# Mutating a nanobody against a bacterial DUF1643 protein

The target was a bacterial DUF1643 domain-containing protein.

Target sequence: MRIYRHIDGVQVTATFSPCRKYRYRLEVSRNPPVAGHPLTVGAILQNPSVANAAIADKSVQFLEKLVFLQGLPQFAGAQRLIIVNQFALIQTQAFSGTEMDIGADNDRHIEQAIAESDVILVAWGKSNAHTTRKQVINRMLRNQRDKLLLQGKSHPSRAGYSGYVSSYDESDL

Starting nanobody, numbered sequentially along the chain: QLQLVESGGGLVQAGGSMRLSCAASRNLDNVLTGWHRQAPGKQRELVAKILGGNTLYADSVKGRFTISRDNTKNTVYLQMNSLKVEDTAVYYCAAVDFSTSQTYWGQGTQVTVSS

Folding the sequences together gives this model.
């Protein structure tokens, strides 16, 4: 298994369930803090893999680079990246997405991440079949008029940077 | 290519109002557009962004500035009310083409707020 490192110049925290089978939130913050107008970016993926405060995974590292290092105007001034998921169950292979995989506190963490964010990136992938979770999270996003809503064209583990970000369109997802 | 032409800048007294316009050479539907400003000796900073029906404002201008878009005219506006001397800056219109990740900038328009 390849070990991915968090990018240089960040501090990372993670919030787990007591049993540690669920990761509700991963937060990546610039250190030193960004000058000017700091922004918080909230990214919503499918489910977590191995990333924690000490190590990244492919998807987390892609998002760190996308948000902090590519110089994209939609992320200018980004101070914080918060990663939440449709399902909080940590699983590296063959994810099925049952109701038990959501995690008891997951929806509260998603709502809080949305509330804290200036920019939301929906990155669970176009071929994501979890219709019920999409409906729940899309309802949380409706009427969020004071936030920029964006989507990624594919899951971060398979993505290139060119053309990755576009405007959020519920019908595409 | 996307061309942006700003207009509407000038001199205004503190407490006054001014509207900036940014005319684009093509449709801005699903294009991230916005205004940035640069005061002397300072870094360029975000003022406001608009995408679809969603907006984002810098804290320093919330409640005083309003970004809007008229898709029939391919134009983005910045309505600036209750202007302060510290709002003095060159204001730039910006647009992002998501398909290429290219950012386009206008030439800038000077806004000067006198006491």
């Amino acid at each position: 298994m390849r070990i991915y490192r968090h990018i240089d110049g960040v501090q990372v925290t993670a919030t787990f369930s007591p049993c540690r089978k669920y990761r509700y939130r991963l937060e990546v913050s610039r250190n030193p803090p960004v000058a000017g107008h700091p922004l918080t970016v909230g990214a919503i993926l499918q489910n977590p893999s191995v990333a924690n405060a000490a190590i990244a995974d492919k998807s987390v590292q892609f998002l760190e680079k996308l948000v902090f290092l590519q110089g994209l105007p939609q992320f200018a001034g980004a101070q914080r990246l918060i990663i939440v998921n449709q399902f909080a169950l940590i699983q590296t292979q063959a994810f099925s997405g049952t109701e038990m995989d959501i995690g008891a506190d997951n929806d509260r963490h998603i709502e809080q991440a949305i509330a804290e964010s200036d920019v939301i990136l929906v990155a669970w992938g176009k071929s994501n079949a979890h219709t019920t979770r999409k409906q729940v999270i899309n309802r949380m996003l409706r009427n969020q008029r004071d936030k920029l809503l964006l989507q990624g064209k594919s899951h971060p583990s398979r993505a290139g940077y060119s053309g990755y970000v576009s405007s959020y369109d519920e019908s595409d997802l | 290519q996307l061309q942006l032409v700003e207009s509407g800048g000038g001199l205004v007294q503190a407490g006054g109002s001014m509207r900036l316009s940014c005319a684009a050479s093509r449709n801005l539907d699903n294009v991230l557009t916005g205004w940035h400003r640069q005061a002397p000796g300072k870094q360029r900073e975000l003022v406001a962004k608009i995408l679809g029906g969603n907006t984002l404002y810098a804290d320093s201008v919330k409640g005083r500035f309003t970004i809007s878009r008229d898709n029939t005219k391919n134009t983005v506006y910045l309505q600036m009310n209750s202007l302060k001397v510290e709002d003095t800056a060159v204001y730039y219109c910006a647009a992002v083409d998501f398909s290429t990740s290219q950012t386009y900038w206008g030439q800038g328009t000077q806004v000067t707020v006198s006491s």

Every structure here, and every gain or loss in binding, was estimated by computation rather than measured.

## The loops facing target L148 and S167

Round 1 made L51->F in the binder's CDR2, which was predicted to be strongly deleterious. The leucine had rested against S167 in a target strand, whereas the phenylalanine variant could not be placed reliably on the target. A rigid ring may have needed more room than this site offered.

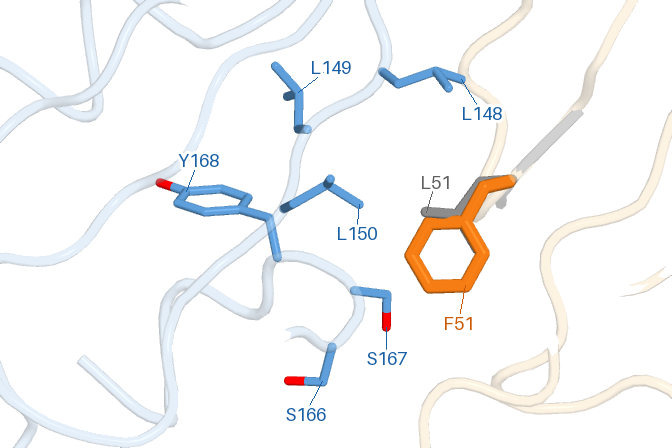
L51->F overlaid on the parent's pose near target L148, L150 and S167, with the old side chain gray, the new one orange and target residues blue. In every panel, a dashed line is a polar contact in that particular model; the text follows the consensus of the predictions, so the two can differ.

With L32->K in CDR1, the round 2 design was predicted to bind much more weakly. Binder L32 had touched target Q74 and L148, and with lysine no dependable binding mode emerged. The likely cost was partly burying a charge beside the nonpolar target L148.

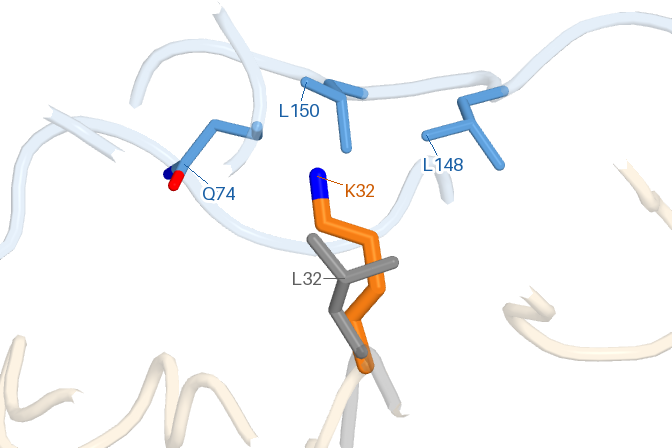
L32->K overlaid on the parent's pose beside target Q74, L148 and L150.

Round 3 tried F98->Y in CDR3, and the predicted effect was severely deleterious. The phenylalanine had lain along target strand residues V165, S166 and S167, but the tyrosine variant's placement was uncertain. Tyrosine adds only a hydroxyl, so the tip of the ring may have lacked either space or a hydrogen-bond partner for it.

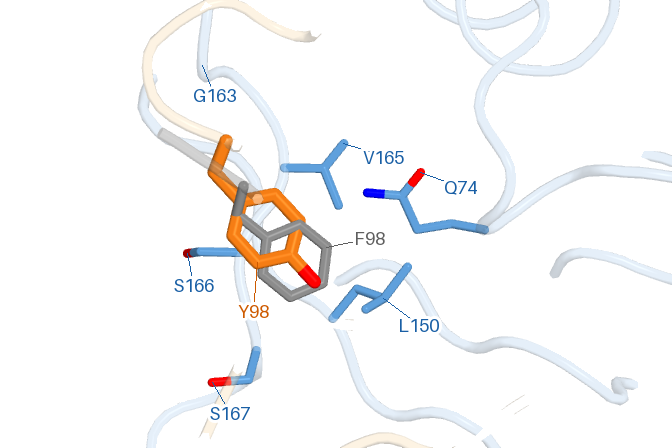
F98->Y with target Q74, L150 and V165 to S167.

## CDR2 and the target segment around R145

In round 4, G53->D was predicted to be beneficial, and the variant became the parent sequence. Glycine had only grazed target R145, while aspartate settled against it. A carboxylate suits the neighborhood of a positive arginine, although no salt bridge was modelled. Elsewhere, binder F98 gained contact with target Q74 and binder T103 lost contact with target P73, so the benefit may not have been entirely local.

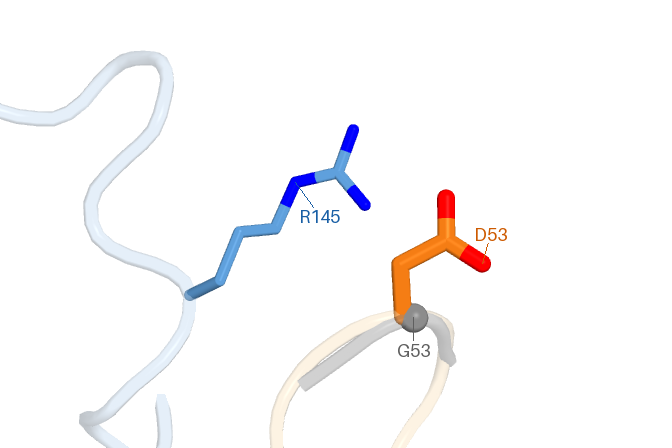
G53->D next to target R145.

Round 5 added L51->H to this parent, giving a design predicted to bind far more weakly. Leucine's contact with target S167 gave way to a complex with no trustworthy arrangement. Histidine is smaller and more polar than phenylalanine, yet both fared badly, which suggested that a flat ring was a poor substitute for leucine's shape.

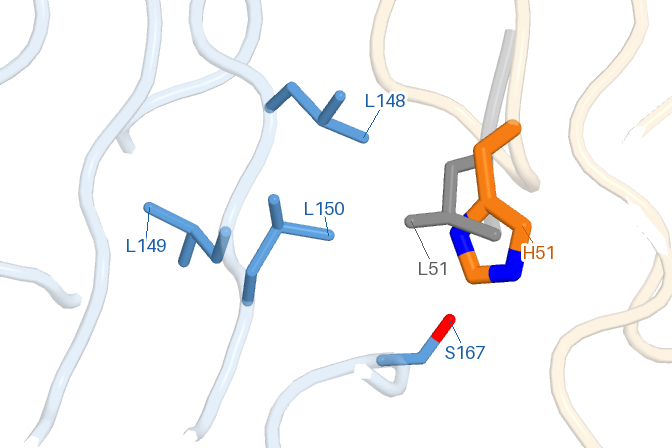
L51->H among target L148, L149, L150 and S167.

The round 6 mutation, L56->I, was predicted to be deleterious. Leucine had contacted target D118 and L148. Isoleucine kept L148 but touched target K147 in place of D118. The two side chains are isomers, so the difference probably came from shape: branching nearer the backbone changes where the carbons can reach.

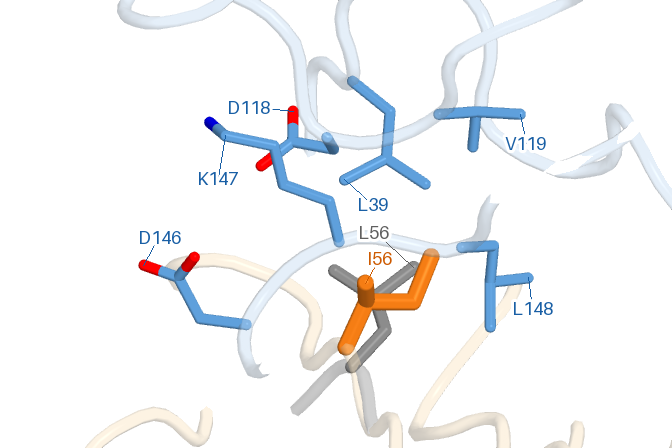
L56->I with target D118, K147 and L148.

N54->W, in round 7, was predicted to weaken binding greatly. Asparagine had hydrogen-bonded to the backbone of target Q144 and K147 while leaning on R145. Tryptophan instead bonded to the backbone of target D146 and lay against D146, K147 and L148, and the nanobody shifted position.

In that arrangement, binder L46 reached target A76, and binder K49 bonded to the backbone of target Q74 and A76. However, binder K49, L51 and D53 lost their contacts with target L148, S167 and R145, respectively. The new interactions apparently did not make up for the disrupted CDR2 fit.

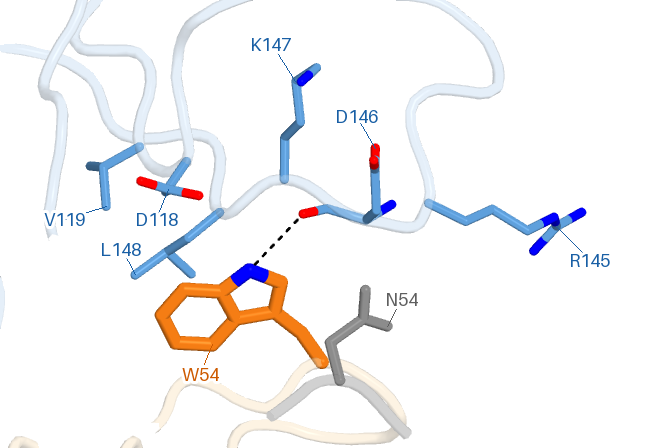
N54->W near target R145 to L148, with the old binder overlaid on the new pose.

Round 8 introduced L51->W, with a strongly deleterious prediction. Where leucine had fitted against target S167, tryptophan left the binding mode unresolved. Like phenylalanine and histidine, it supported the inference that this position preferred a compact aliphatic side chain to a ring.

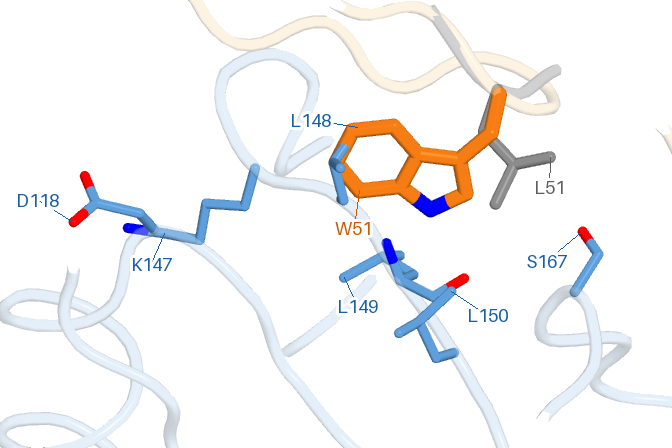
L51->W overlaid on the parent's pose beside target K147 to L150 and S167.

## CDR1 and CDR3 near target S167 and P73

The round 9 variant, N30->L in CDR1, was predicted to bind more weakly. Asparagine had made only glancing contact with target S167, and leucine made no consistent contact, although binder T103 regained target P73. These small changes did not clearly explain the result. One possibility was that a nonpolar side chain had been left exposed to water.

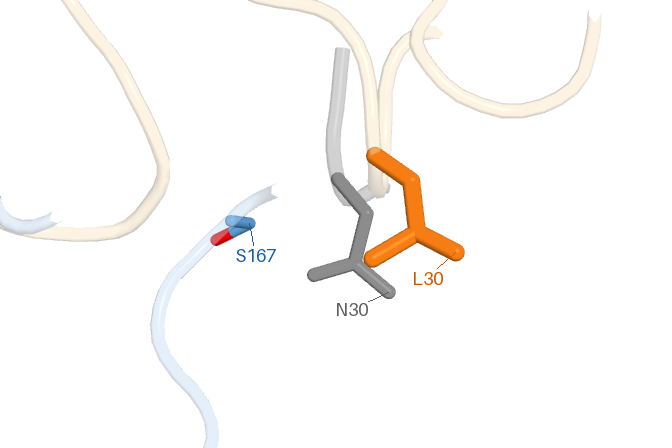
N30->L beside target S167.

In round 10, V96->I in CDR3 was predicted to be deleterious. Both valine and isoleucine sat against target P73, so the extra carbon found no new partner. Binder N54 also lost its contact with target R145, but the contacts did not show how the mutation led to that.

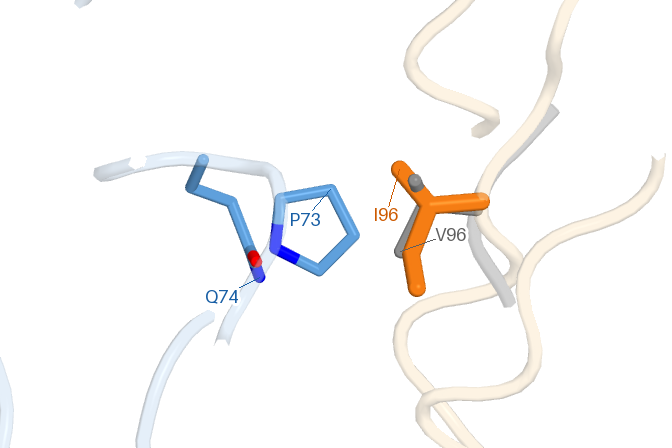
V96->I with target P73 and Q74.

## CDR2 and CDR3 along the target strands and neighboring loops

Round 11 made L56->F, and much weaker binding was predicted. Leucine had spanned target D118 and L148, while the phenylalanine variant had no well-defined placement. Taken with the isoleucine result, this implied that being hydrophobic was not enough at position 56, and that size and shape also mattered.

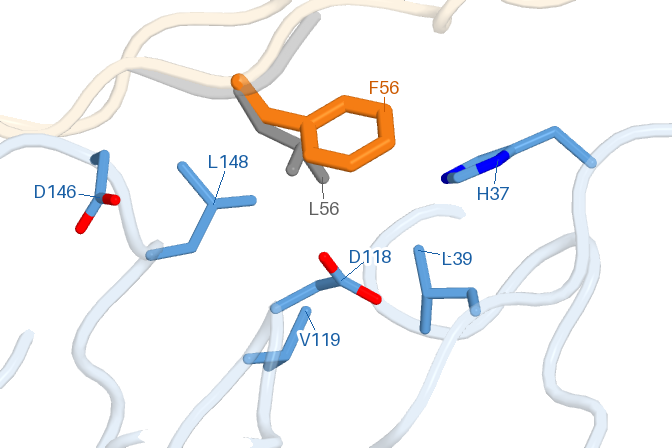
L56->F overlaid on the parent's pose among target L39, D118, V119 and L148.

N54->Q was predicted to be severely deleterious in round 12. The parent's asparagine had bonded to the backbone of target Q144 and K147, but glutamine yielded no reliable complex. It carries the same amide one carbon farther out. Hydrogen bonds are sensitive to distance and angle, so that extension plausibly put the amide out of register.

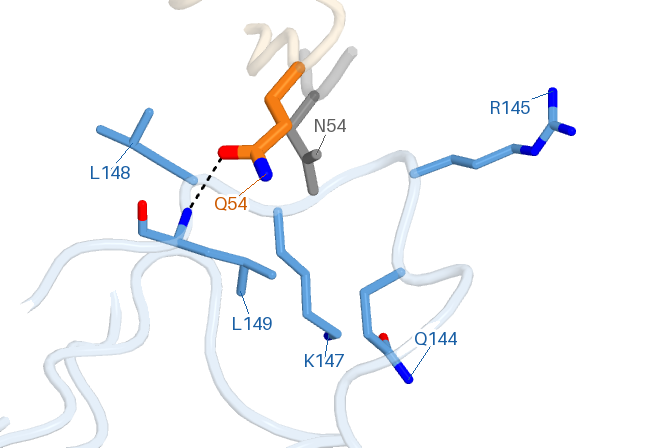
N54->Q with target Q144, R145 and K147 to L149.

Round 13 tested S101->R in CDR3, and the design was predicted to bind much more weakly. Serine had only brushed target L72, yet with arginine the nanobody's position became uncertain. Losing so light a contact hardly explained this. More likely, a long charged side chain was difficult to accommodate there.

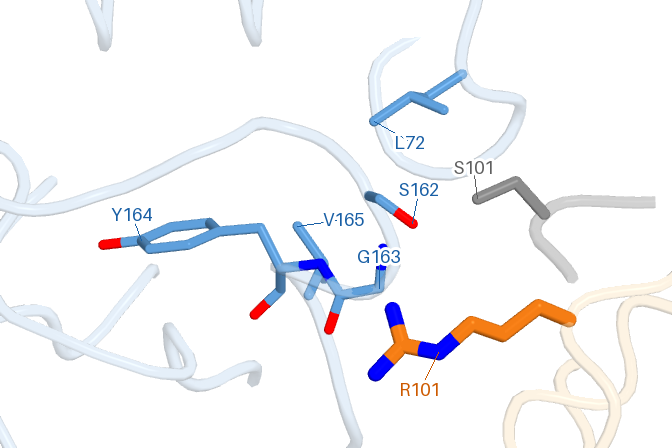
S101->R overlaid on the parent's pose near target L72 and S162 to V165.

For round 14, the mutation was F98->N and the prediction was strongly deleterious. Phenylalanine had contacted target Q74, S166 and S167, whereas asparagine scarcely reached Q74. The nanobody moved, and binder D53 and N54 both lost their contact with target R145. Together with the tyrosine result, this suggested that a wholly nonpolar ring at 98 helped hold the entire binder in position.

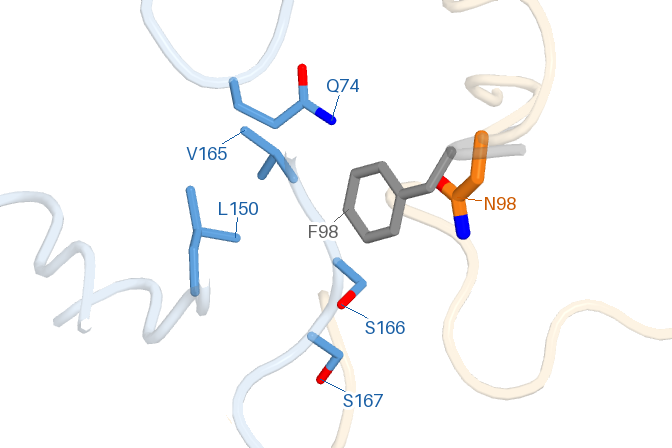
F98->N with target Q74, L150, S166 and S167.

Round 15's L56->H was predicted to weaken binding sharply. Leucine's contacts with target D118 and L148 were replaced by an uncertain binding mode. Histidine might seem a reasonable partner for the acidic D118, but it is mostly uncharged at neutral pH, and its polar ring probably fitted poorly against L148.

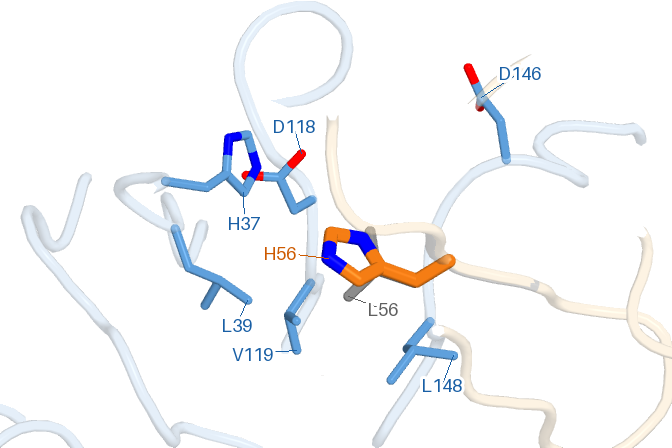
L56->H overlaid on the parent's pose among target L39, D118, V119 and L148.

## The target's P73 loop and S167 strand

In round 16, V96->F was predicted to be strongly beneficial, and it joined D53 in the parent sequence. Phenylalanine touched target P73, just as valine had. Aromatic rings often stack well against proline, which could explain why phenylalanine helped where the branched, aliphatic isoleucine had not.

The effects also spread across the interface. Binder N30 gained a hydrogen bond to the backbone of target S167, and binder F98 reached target L150, while binder K49 lost contact with target L148. Some of the gain may therefore have come from better seating of the neighboring loops.

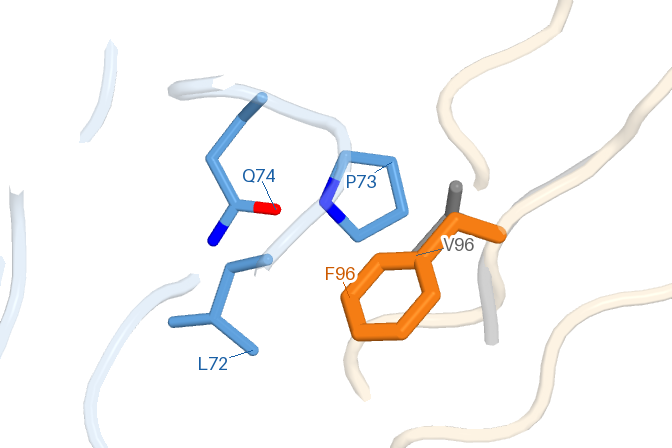
V96->F with target L72, P73 and Q74.

Round 17 made N30->G, and this variant was predicted to bind far more weakly than its parent. Asparagine had by then been touching target S166 and bonding to the backbone of S167, and glycine kept no stable contact. Binder F98 also lost target Q74, although binder K49 recovered target L148. The missing contacts were the likely cause, perhaps compounded by a more flexible CDR1.

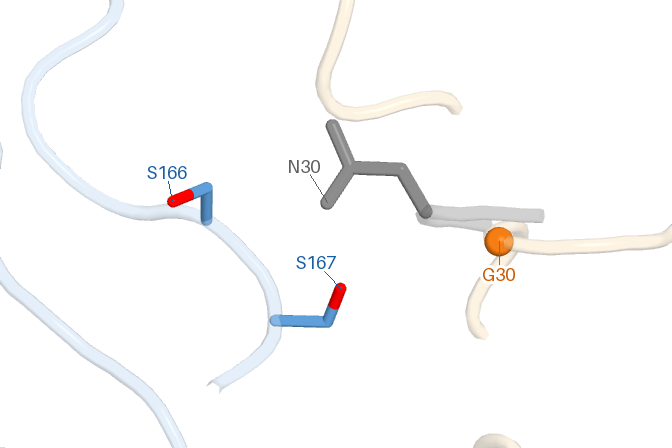
N30->G beside target S166 and S167.

## The interface as a whole

The best design came from round 16. It carried G53->D and V96->F and was predicted to bind much more tightly than the starting nanobody.

Final sequence: QLQLVESGGGLVQAGGSMRLSCAASRNLDNVLTGWHRQAPGKQRELVAKILGDNTLYADSVKGRFTISRDNTKNTVYLQMNSLKVEDTAVYYCAAFDFSTSQTYWGQGTQVTVSS

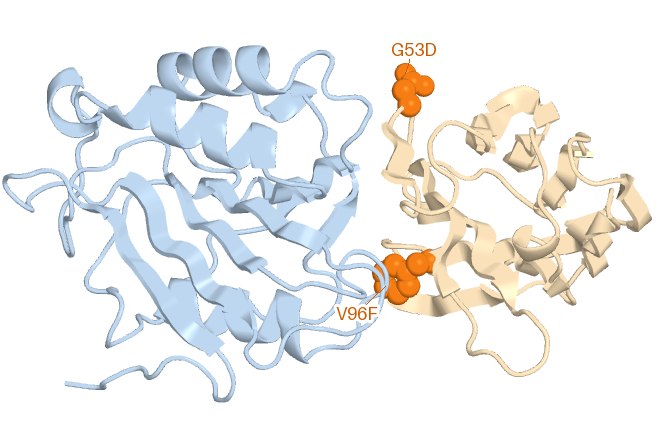
The final complex, with the target pale blue, the binder pale orange and the side chains from G53->D and V96->F as orange spheres.

In CDR2, the predictions favored short polar residues against the target segment from Q144 to K147. Binder N54 bonded to the backbone at both ends of that segment, T55 made a backbone-to-backbone bond with target R145, and D53 lay against the same arginine. Binder K49 bonded to the backbone of target P73, though neither K49 nor T55 was varied. In CDR1, asparagine was preferred at 30, where it could reach the backbone of target S167.

Around these polar contacts, the predictions favored nonpolar side chains of particular shapes. Leucine was preferred at binder positions 32 and 56, both against target L148, and at 51, against target S167. Phenylalanine was preferred at 96, on target P73, and at 98, among target Q74, L150, V165 and S166.

On the binder, the predictions argued against rings at 51 or 56, isoleucine at 56 or 96, longer side chains at 54, polar groups at 98, long positive side chains at 32 or 101, and leucine or glycine at 30. Even conservative swaps were predicted to be costly, so this target appeared to reward exact side-chain geometry more than membership in a chemical class.